# Reading a minibinder's interface with a bacterial four helix bundle protein

The target is a bacterial four helix bundle protein.

Target sequence: MRSHKDLVVWQKSIDMVSEIYRLTKSYPEDQKFGLVSQMQRASVSIPANIAEGYGRHATKEYSYFLRIALGSLAELDALITISRKLSYLPVEECSKLEAQLGTIGKMFYALHKRIH

Starting binder sequence: SERERDERLLRRLLAQLNANADKKDAAVAASTQDARTGPGGRFDPEHSDAFRYFAPAVHSLLGQIIALLDKLERQ

Predicted structure:
Amino acid sequence: MRSHKDLVVWQKSIDMVSEIYRLTKSYPEDQKFGLVSQMQRASVSIPANIAEGYGRHATKEYSYFLRIALGSLAELDALITISRKLSYLPVEECSKLEAQLGTIGKMFYALHKRIH
Amino acid sequence: SERERDERLLRRLLAQLNANADKKDAAVAASTQDARTGPGGRFDPEHSDAFRYFAPAVHSLLGQIIALLDKLERQ
């Protein structure tokens, strides 16, 4: 039986969740329930909604969950930018995360085109 | 000072971001549950509260925070 775990976009988004959790551990303590929480939740939302959409075989439902995941990707990208401007993440780590988001975004564009 | 006022605004915008993101996540969870009820359920993704109200509010706040941080860098 095939599952969403065979999707490269899902696999890469799971790897990014791990990176976000690792990197946000060094944020100031007063950000744990603010910026850290938002970044971690946005990162988890991406693979969660890929999996939810993959389990739906109707094109409209699949497209809905992919759009939620894409929105979370855009939110995470903005939160990484904010983290860089606040100096919570080194530029090198931000660049690596941005490259990972770019790869995931291209895969979302390809998935979106196949549905439409 | 202008910098002190801008820093207070930043803290306020971050608090508003958290509140609106929590509401967005709750709205997404509610519409995800509705989508799980199956093909016969009412599934209207274009009119979801998450997409109509809370996601734009979150995105607007993110943009304002980035612009404010750019301003603070110039000070």

All structures and effects on binding are computed estimates, and none has been tested by experiment.

## L14F

What does L14F, in the binder's first helix, do to the starting design? It is computed to be strongly favorable. Leu14 has no lasting contact with the target, whereas Phe14 rests against the target's Phe33 and Ile82. The larger ring probably reaches a hydrophobic patch that leucine cannot cover. This mutant becomes the reference, the best design so far, on which further edits are made and judged.

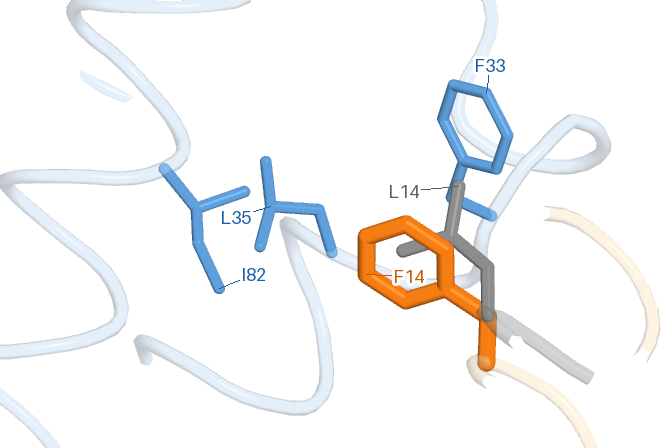
L14F beside target Phe33, Leu35 and Ile82, with the old side chain gray, the new one orange and target residues blue. In every panel, a dashed line is a polar contact in that particular model; the discussion ignores those that don't recur across predictions.

## F51W

How does a larger ring fare in the second helix, with F51W? The edit is computed to be unfavorable, so Phe51 stays. Phenylalanine lies against the target's Tyr64, Arg67 and Ile68. Tryptophan keeps Ile68 and reaches Gly71, but gives up Tyr64 and Arg67, suggesting that its bulk cannot settle in the same place.

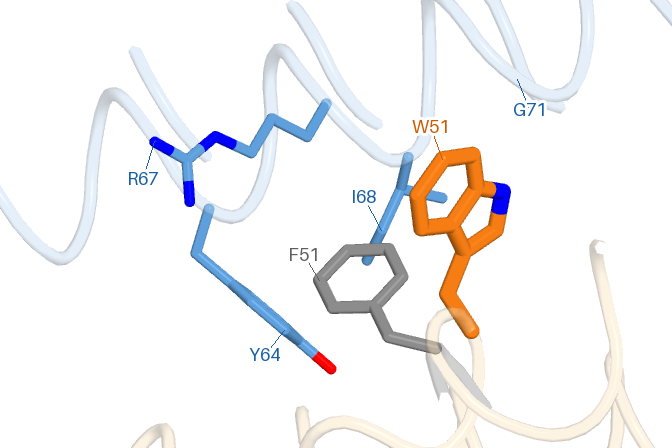
F51W with target Tyr64, Arg67, Ile68 and Gly71.

## L69I

Does moving a side chain's branch point matter, as L69I does late in the second helix? The effect is computed to be about neutral, and the reference keeps leucine. Leu69 touches the target's Ile82, Lys85 and Leu86, while isoleucine retains only Lys85 and Leu86. Elsewhere, binder Ser48 gains a hydrogen bond to target Tyr64. An equally large hydrophobic residue seems an adequate substitute.

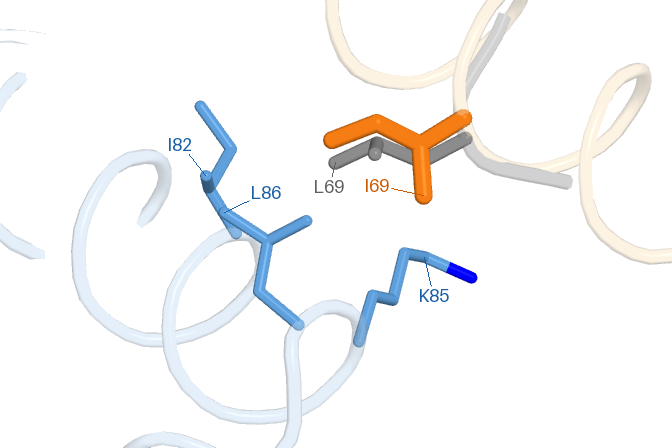
L69I near target Ile82, Lys85 and Leu86.

## L69V

What about L69V, with one carbon fewer? This mutant is computed to be unfavorable and is set aside. Like isoleucine, valine holds the target's Lys85 and Leu86 and loses Ile82. Among other shifts, binder Ile66 leaves target Thr81. Since valine and isoleucine have the same partners, the difference may lie in how fully each covers them.

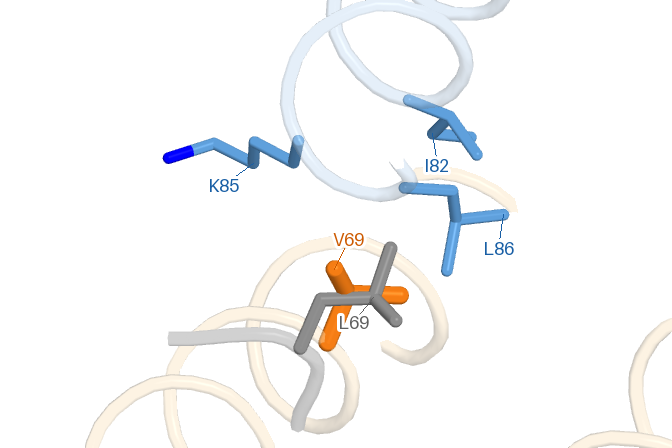
L69V near target Ile82, Lys85 and Leu86.

## L69E

And if L69E puts a negative charge there? The result is computed to be strongly unfavorable, and Leu69 remains. Glutamate might in principle pair with the target's Lys85, but the mutant cannot be placed reliably on the target, so its contacts are unknown. A likely cost is bringing a charge against the target's nonpolar Ile82 and Leu86, which leucine covers.

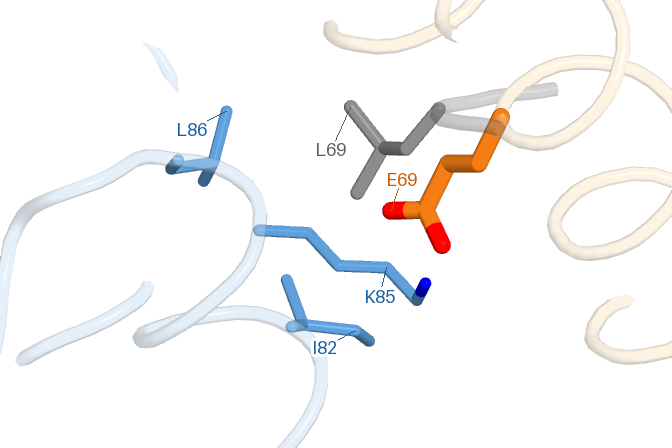
L69E laid onto the reference's pose, with target Ile82, Lys85 and Leu86.

## D70M

What happens next door, when D70M exchanges a charge for a hydrophobic chain? It is computed to be highly unfavorable and is not kept. Asp70 forms a salt bridge with the target's Lys85, which methionine cannot do. Losing that pairing is a plausible cause, although there is no dependable model of the mutant complex to confirm it.

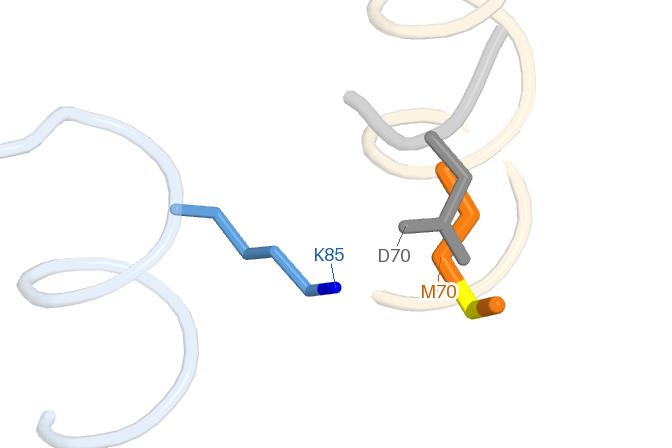
D70M beside target Lys85.

## F14H

Can another ring serve at binder position 14, as in F14H? The exchange is computed to be strongly unfavorable, so Phe14 is retained. Histidine keeps no steady hold on the target's Phe33 or Ile82, and binder Asn18 stops packing against target Gln38. Taken with the leucine result, this suggests that the patch needs a side chain both large and hydrophobic, and histidine is smaller and more polar than phenylalanine.

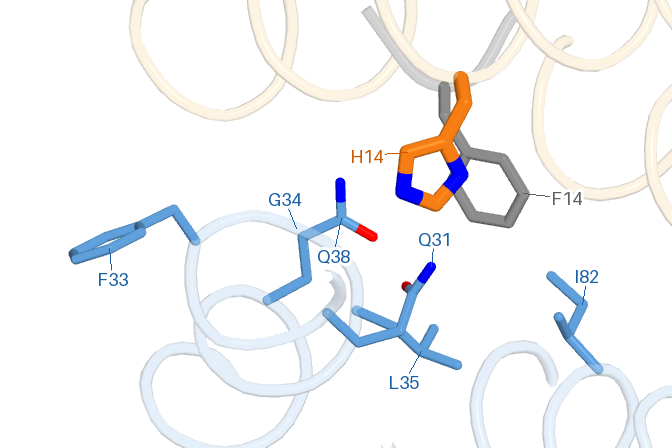
F14H among target residues including Phe33, Leu35, Gln38 and Ile82.

## R52E

What follows from reversing a charge in the second helix with R52E? The edit is computed to be favorable and joins L14F in the reference. Arg52 has no stable partner on the target, whereas Glu52 forms a salt bridge with target Arg67. Nearby packing also shifts: binder Ser48 meets target Tyr64 as binder Pro45 leaves it. The new charge pair may explain the gain, though these rearrangements could contribute.

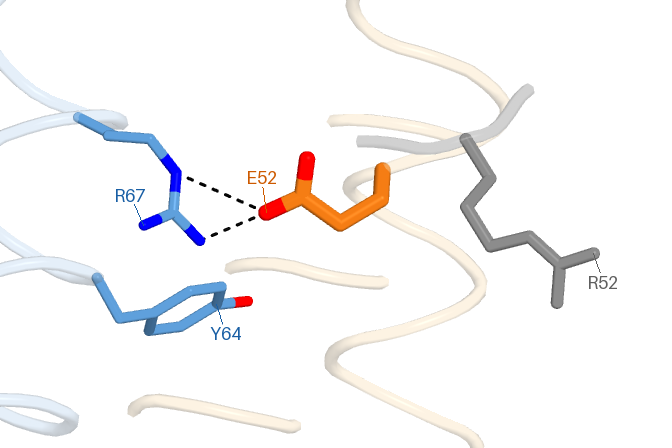
R52E with target Tyr64 and Arg67.

## V28T

How much does it matter when V28T replaces a methyl with a hydroxyl in the first helix? The mutant is computed to be strongly unfavorable, and Val28 stays. Both side chains touch the target's Ile68, but with threonine, binder Thr32 loses target Glu52, and binder Ala35 loses both target Phe65 and its backbone hydrogen bond to target Arg56. A polar group on a nonpolar surface may unsettle the following turns of the helix.

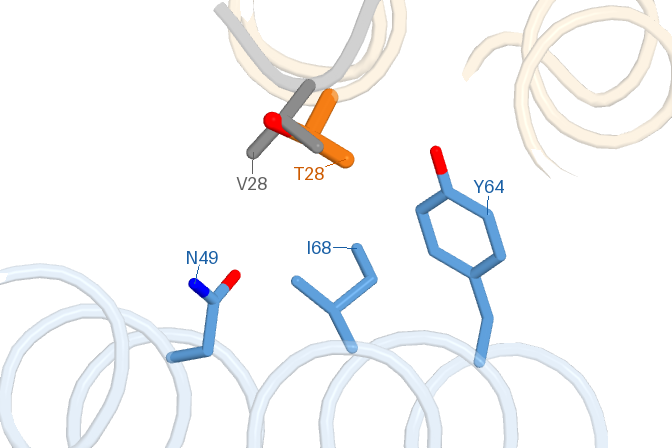
V28T with target Asn49, Tyr64 and Ile68.

## E52I

Suppose E52I makes binder position 52 hydrophobic: what then? That is computed to be unfavorable, and the reference keeps glutamate. The salt bridge to target Arg67 disappears, and isoleucine finds no regular contact in return. Several nearby contacts also revert to their state before R52E, so in this setting glutamate appears to support both the charge pair and the packing around it.

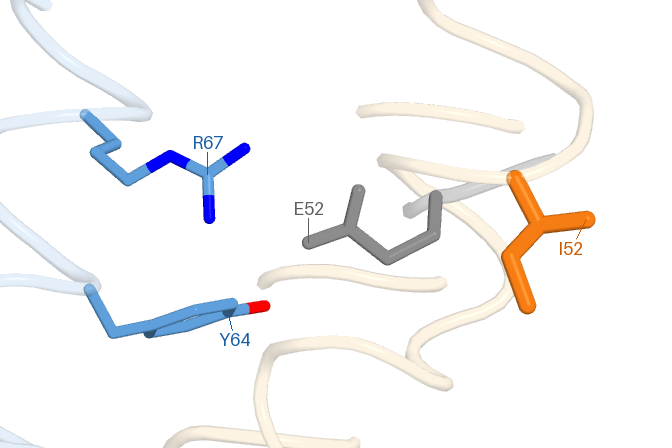
E52I with target Tyr64 and Arg67.

## L62W

What does added bulk do in the second helix, with L62W? It is computed to be highly unfavorable, leaving Leu62 in place. Leucine nestles against the target's Glu75, Ala78 and Leu79, while tryptophan trades Leu79 for Ala74. Binder Val58 and His59 also lose their contacts with target Glu75 and Gly71, respectively. The large ring probably wedges apart helices that otherwise fit closely.

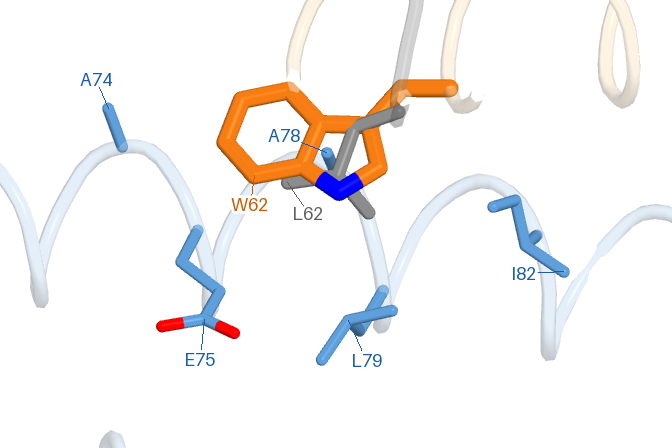
L62W with target Ala74, Glu75, Ala78, Leu79 and Ile82.

## I65E

One turn along, how does the acidic edit I65E fare? Its effect is computed to be strongly unfavorable, and it is dropped. Ile65 makes a hydrophobic contact with the target's Ile82. The mutant yields no trustworthy bound arrangement, but glutamate would presumably have to shed water beside that nonpolar side chain with little compensation.

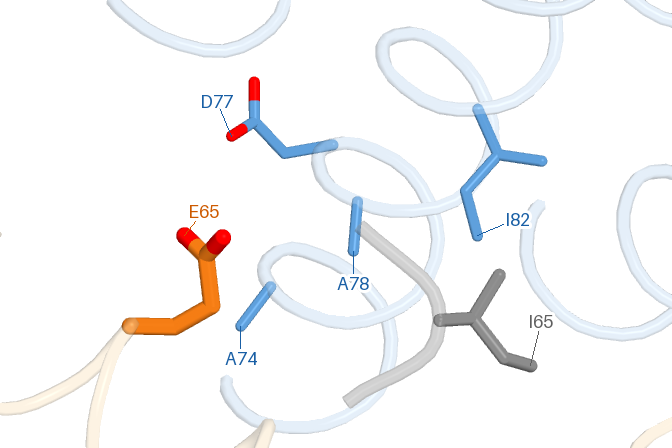
I65E laid onto the reference's pose, with target Ala74, Asp77, Ala78 and Ile82.

## F43V

What if F43V shrinks a side chain in the loop between the binder's helices? This is computed to be favorable, and the reference now carries L14F, R52E and F43V. Valine preserves phenylalanine's contacts with the target's Glu61, Tyr64 and Phe65 and adds a backbone hydrogen bond to Glu61. Binder Ser31 also gains packing against target Phe65, and binder Arg36 against target Glu52. The smaller residue may let the loop sit closer.

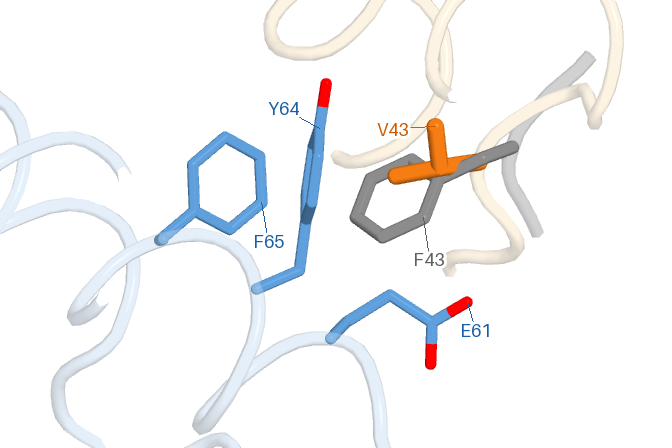
F43V with target Glu61, Tyr64 and Phe65.

## N18Y

How does the first helix respond to another aromatic residue, through N18Y? The mutant is computed to be unfavorable and is not carried forward. Asn18 hydrogen bonds to the target's Gln38 and the backbone of its Phe33. Tyrosine instead leans on target Gly34 and Gln38 and bonds to the backbone of Leu35, while binder Phe14 loses target Phe33. The new contacts seem to come at a neighbor's expense.

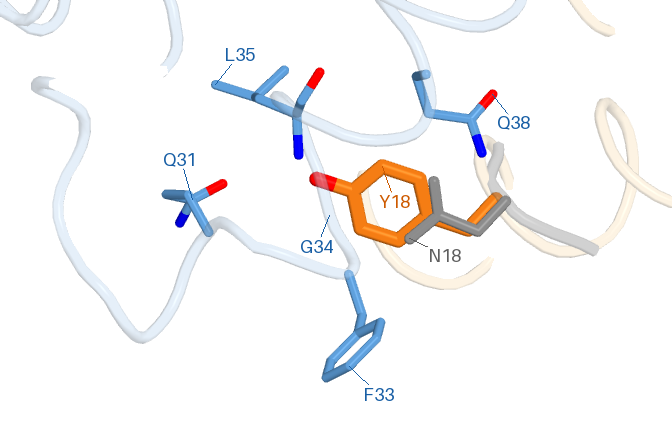
N18Y among target residues including Phe33, Gly34, Leu35 and Gln38.

## E52R

With Val43 now in the binder's loop, what does restoring arginine through E52R do? It is computed to be roughly neutral, and binder Glu52 stays. The salt bridge to target Arg67 is lost, and arginine only grazes target Tyr64. These contacts do not explain why the earlier advantage of glutamate vanishes. Its value may depend on the neighboring loop.

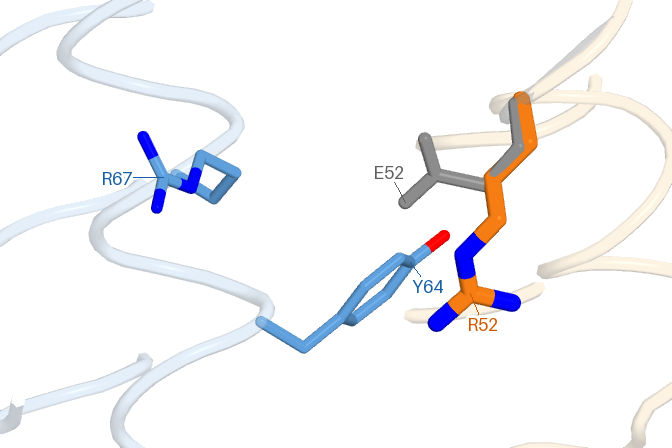
E52R with target Tyr64 and Arg67.

## I66F

What comes of I66F, which puts a ring in place of a branched chain in the second helix? The outcome is computed to be strongly unfavorable, so isoleucine remains. Ile66 fits among the target's Ala78, Thr81, Ile82 and Lys85. Phenylalanine may be too large for that space, although the mutant's position on the target is too uncertain to show a clash.

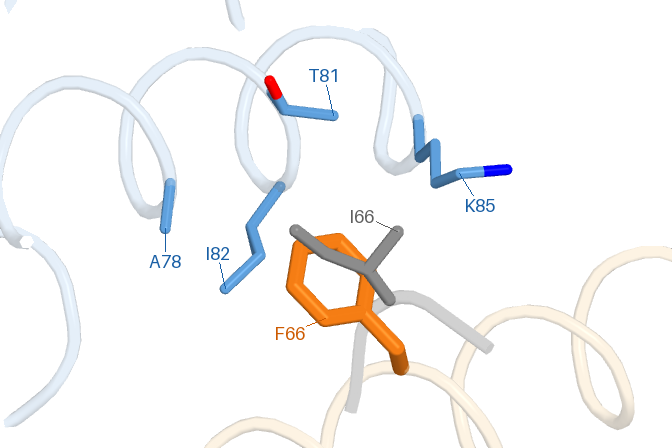
I66F with target Ala78, Thr81, Ile82 and Lys85.

## R42E

Does a charge reversal in the loop, R42E, make a difference? It is computed to leave binding about the same, and the reference is unchanged. Arg42 sits near the like charge of target Lys60. Glutamate removes that pairing but merely brushes the target's Lys60 and Glu61. Water may screen the original repulsion, leaving little to gain.

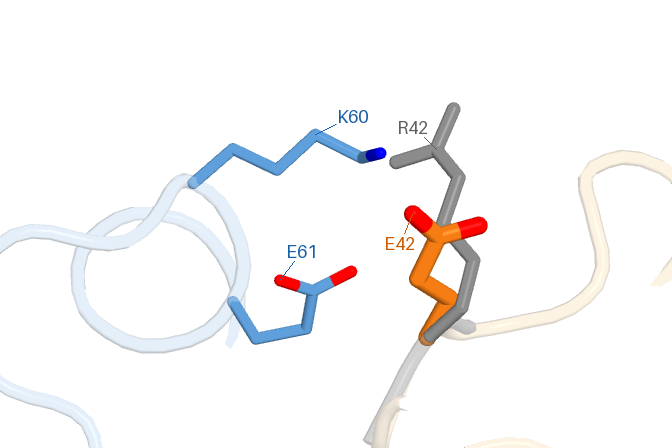
R42E beside target Lys60 and Glu61.

## L69D

How does a shorter acid behave at binder position 69, with L69D? The edit is computed to be highly unfavorable and is discarded. Leucine covers the target's Ile82, Lys85 and Leu86, whereas the aspartate mutant, like the glutamate one, gives no convincing model of the complex. The variants here together point to a need for a hydrophobic side chain of about leucine's size.

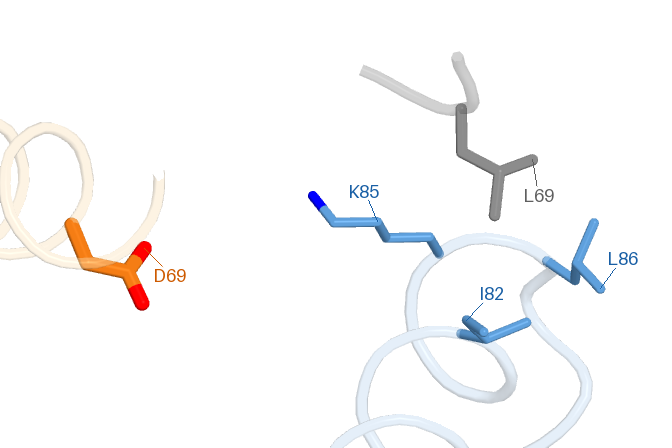
L69D laid onto the reference's pose, with target Ile82, Lys85 and Leu86.

## L9E

What does replacing leucine with an acid do early in the first helix, in L9E? This mutant is computed to be essentially neutral, and the reference keeps Leu9. Neither side chain engages the target consistently. The contrast with L69E suggests that the cost of a substitution depends on the surface it faces.

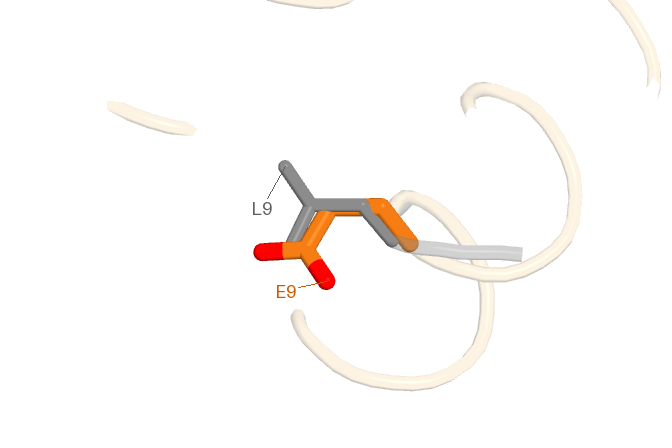
L9E, with no target residue close enough to be drawn.

## What the predictions favor

The best design overall carries L14F, R52E and F43V, a combination computed to be strongly favorable relative to the start, and its interface is predicted with confidence.

Final binder sequence: SERERDERLLRRLFAQLNANADKKDAAVAASTQDARTGPGGRVDPEHSDAFEYFAPAVHSLLGQIIALLDKLERQ

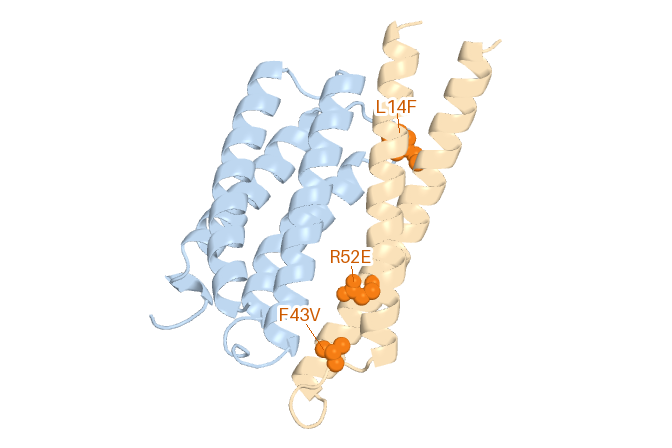
The whole final complex, with the target pale blue, the binder pale orange and the side chains that differ from the start as orange spheres.

What, then, does this target want from a binder? Above all, the predictions favor hydrophobic side chains sized to their sites. Binder Phe14 covers the target's Phe33, Leu35 and Ile82. Binder Leu62, Ile65, Ile66 and Leu69 follow the target helix from Glu75 to Leu86, with isoleucine also acceptable at position 69. Toward the other end, binder Val28 and Phe51 meet target Ile68, while the compact Val43 rests on target Tyr64 and Phe65 and makes a backbone hydrogen bond to Glu61.

Around this core, the predictions favor matched polar partners: binder Asp70 for target Lys85, and binder Asn18 for target Gln38 and the Phe33 backbone. Binder Glu52 pairs with target Arg67, though its advantage over arginine is not seen once Val43 is present. The model also has salt bridges from binder Asp22 and Asp25 to target Arg41, and from binder Lys24 to target Glu75, but no mutant tests them.

The predictions argue against polar or charged residues at binder positions 14, 28, 65 and 69, against shrinking Leu69 or replacing the charge of Asp70 with a hydrophobic chain, and against larger aromatic side chains at positions 18, 51, 62 and 66.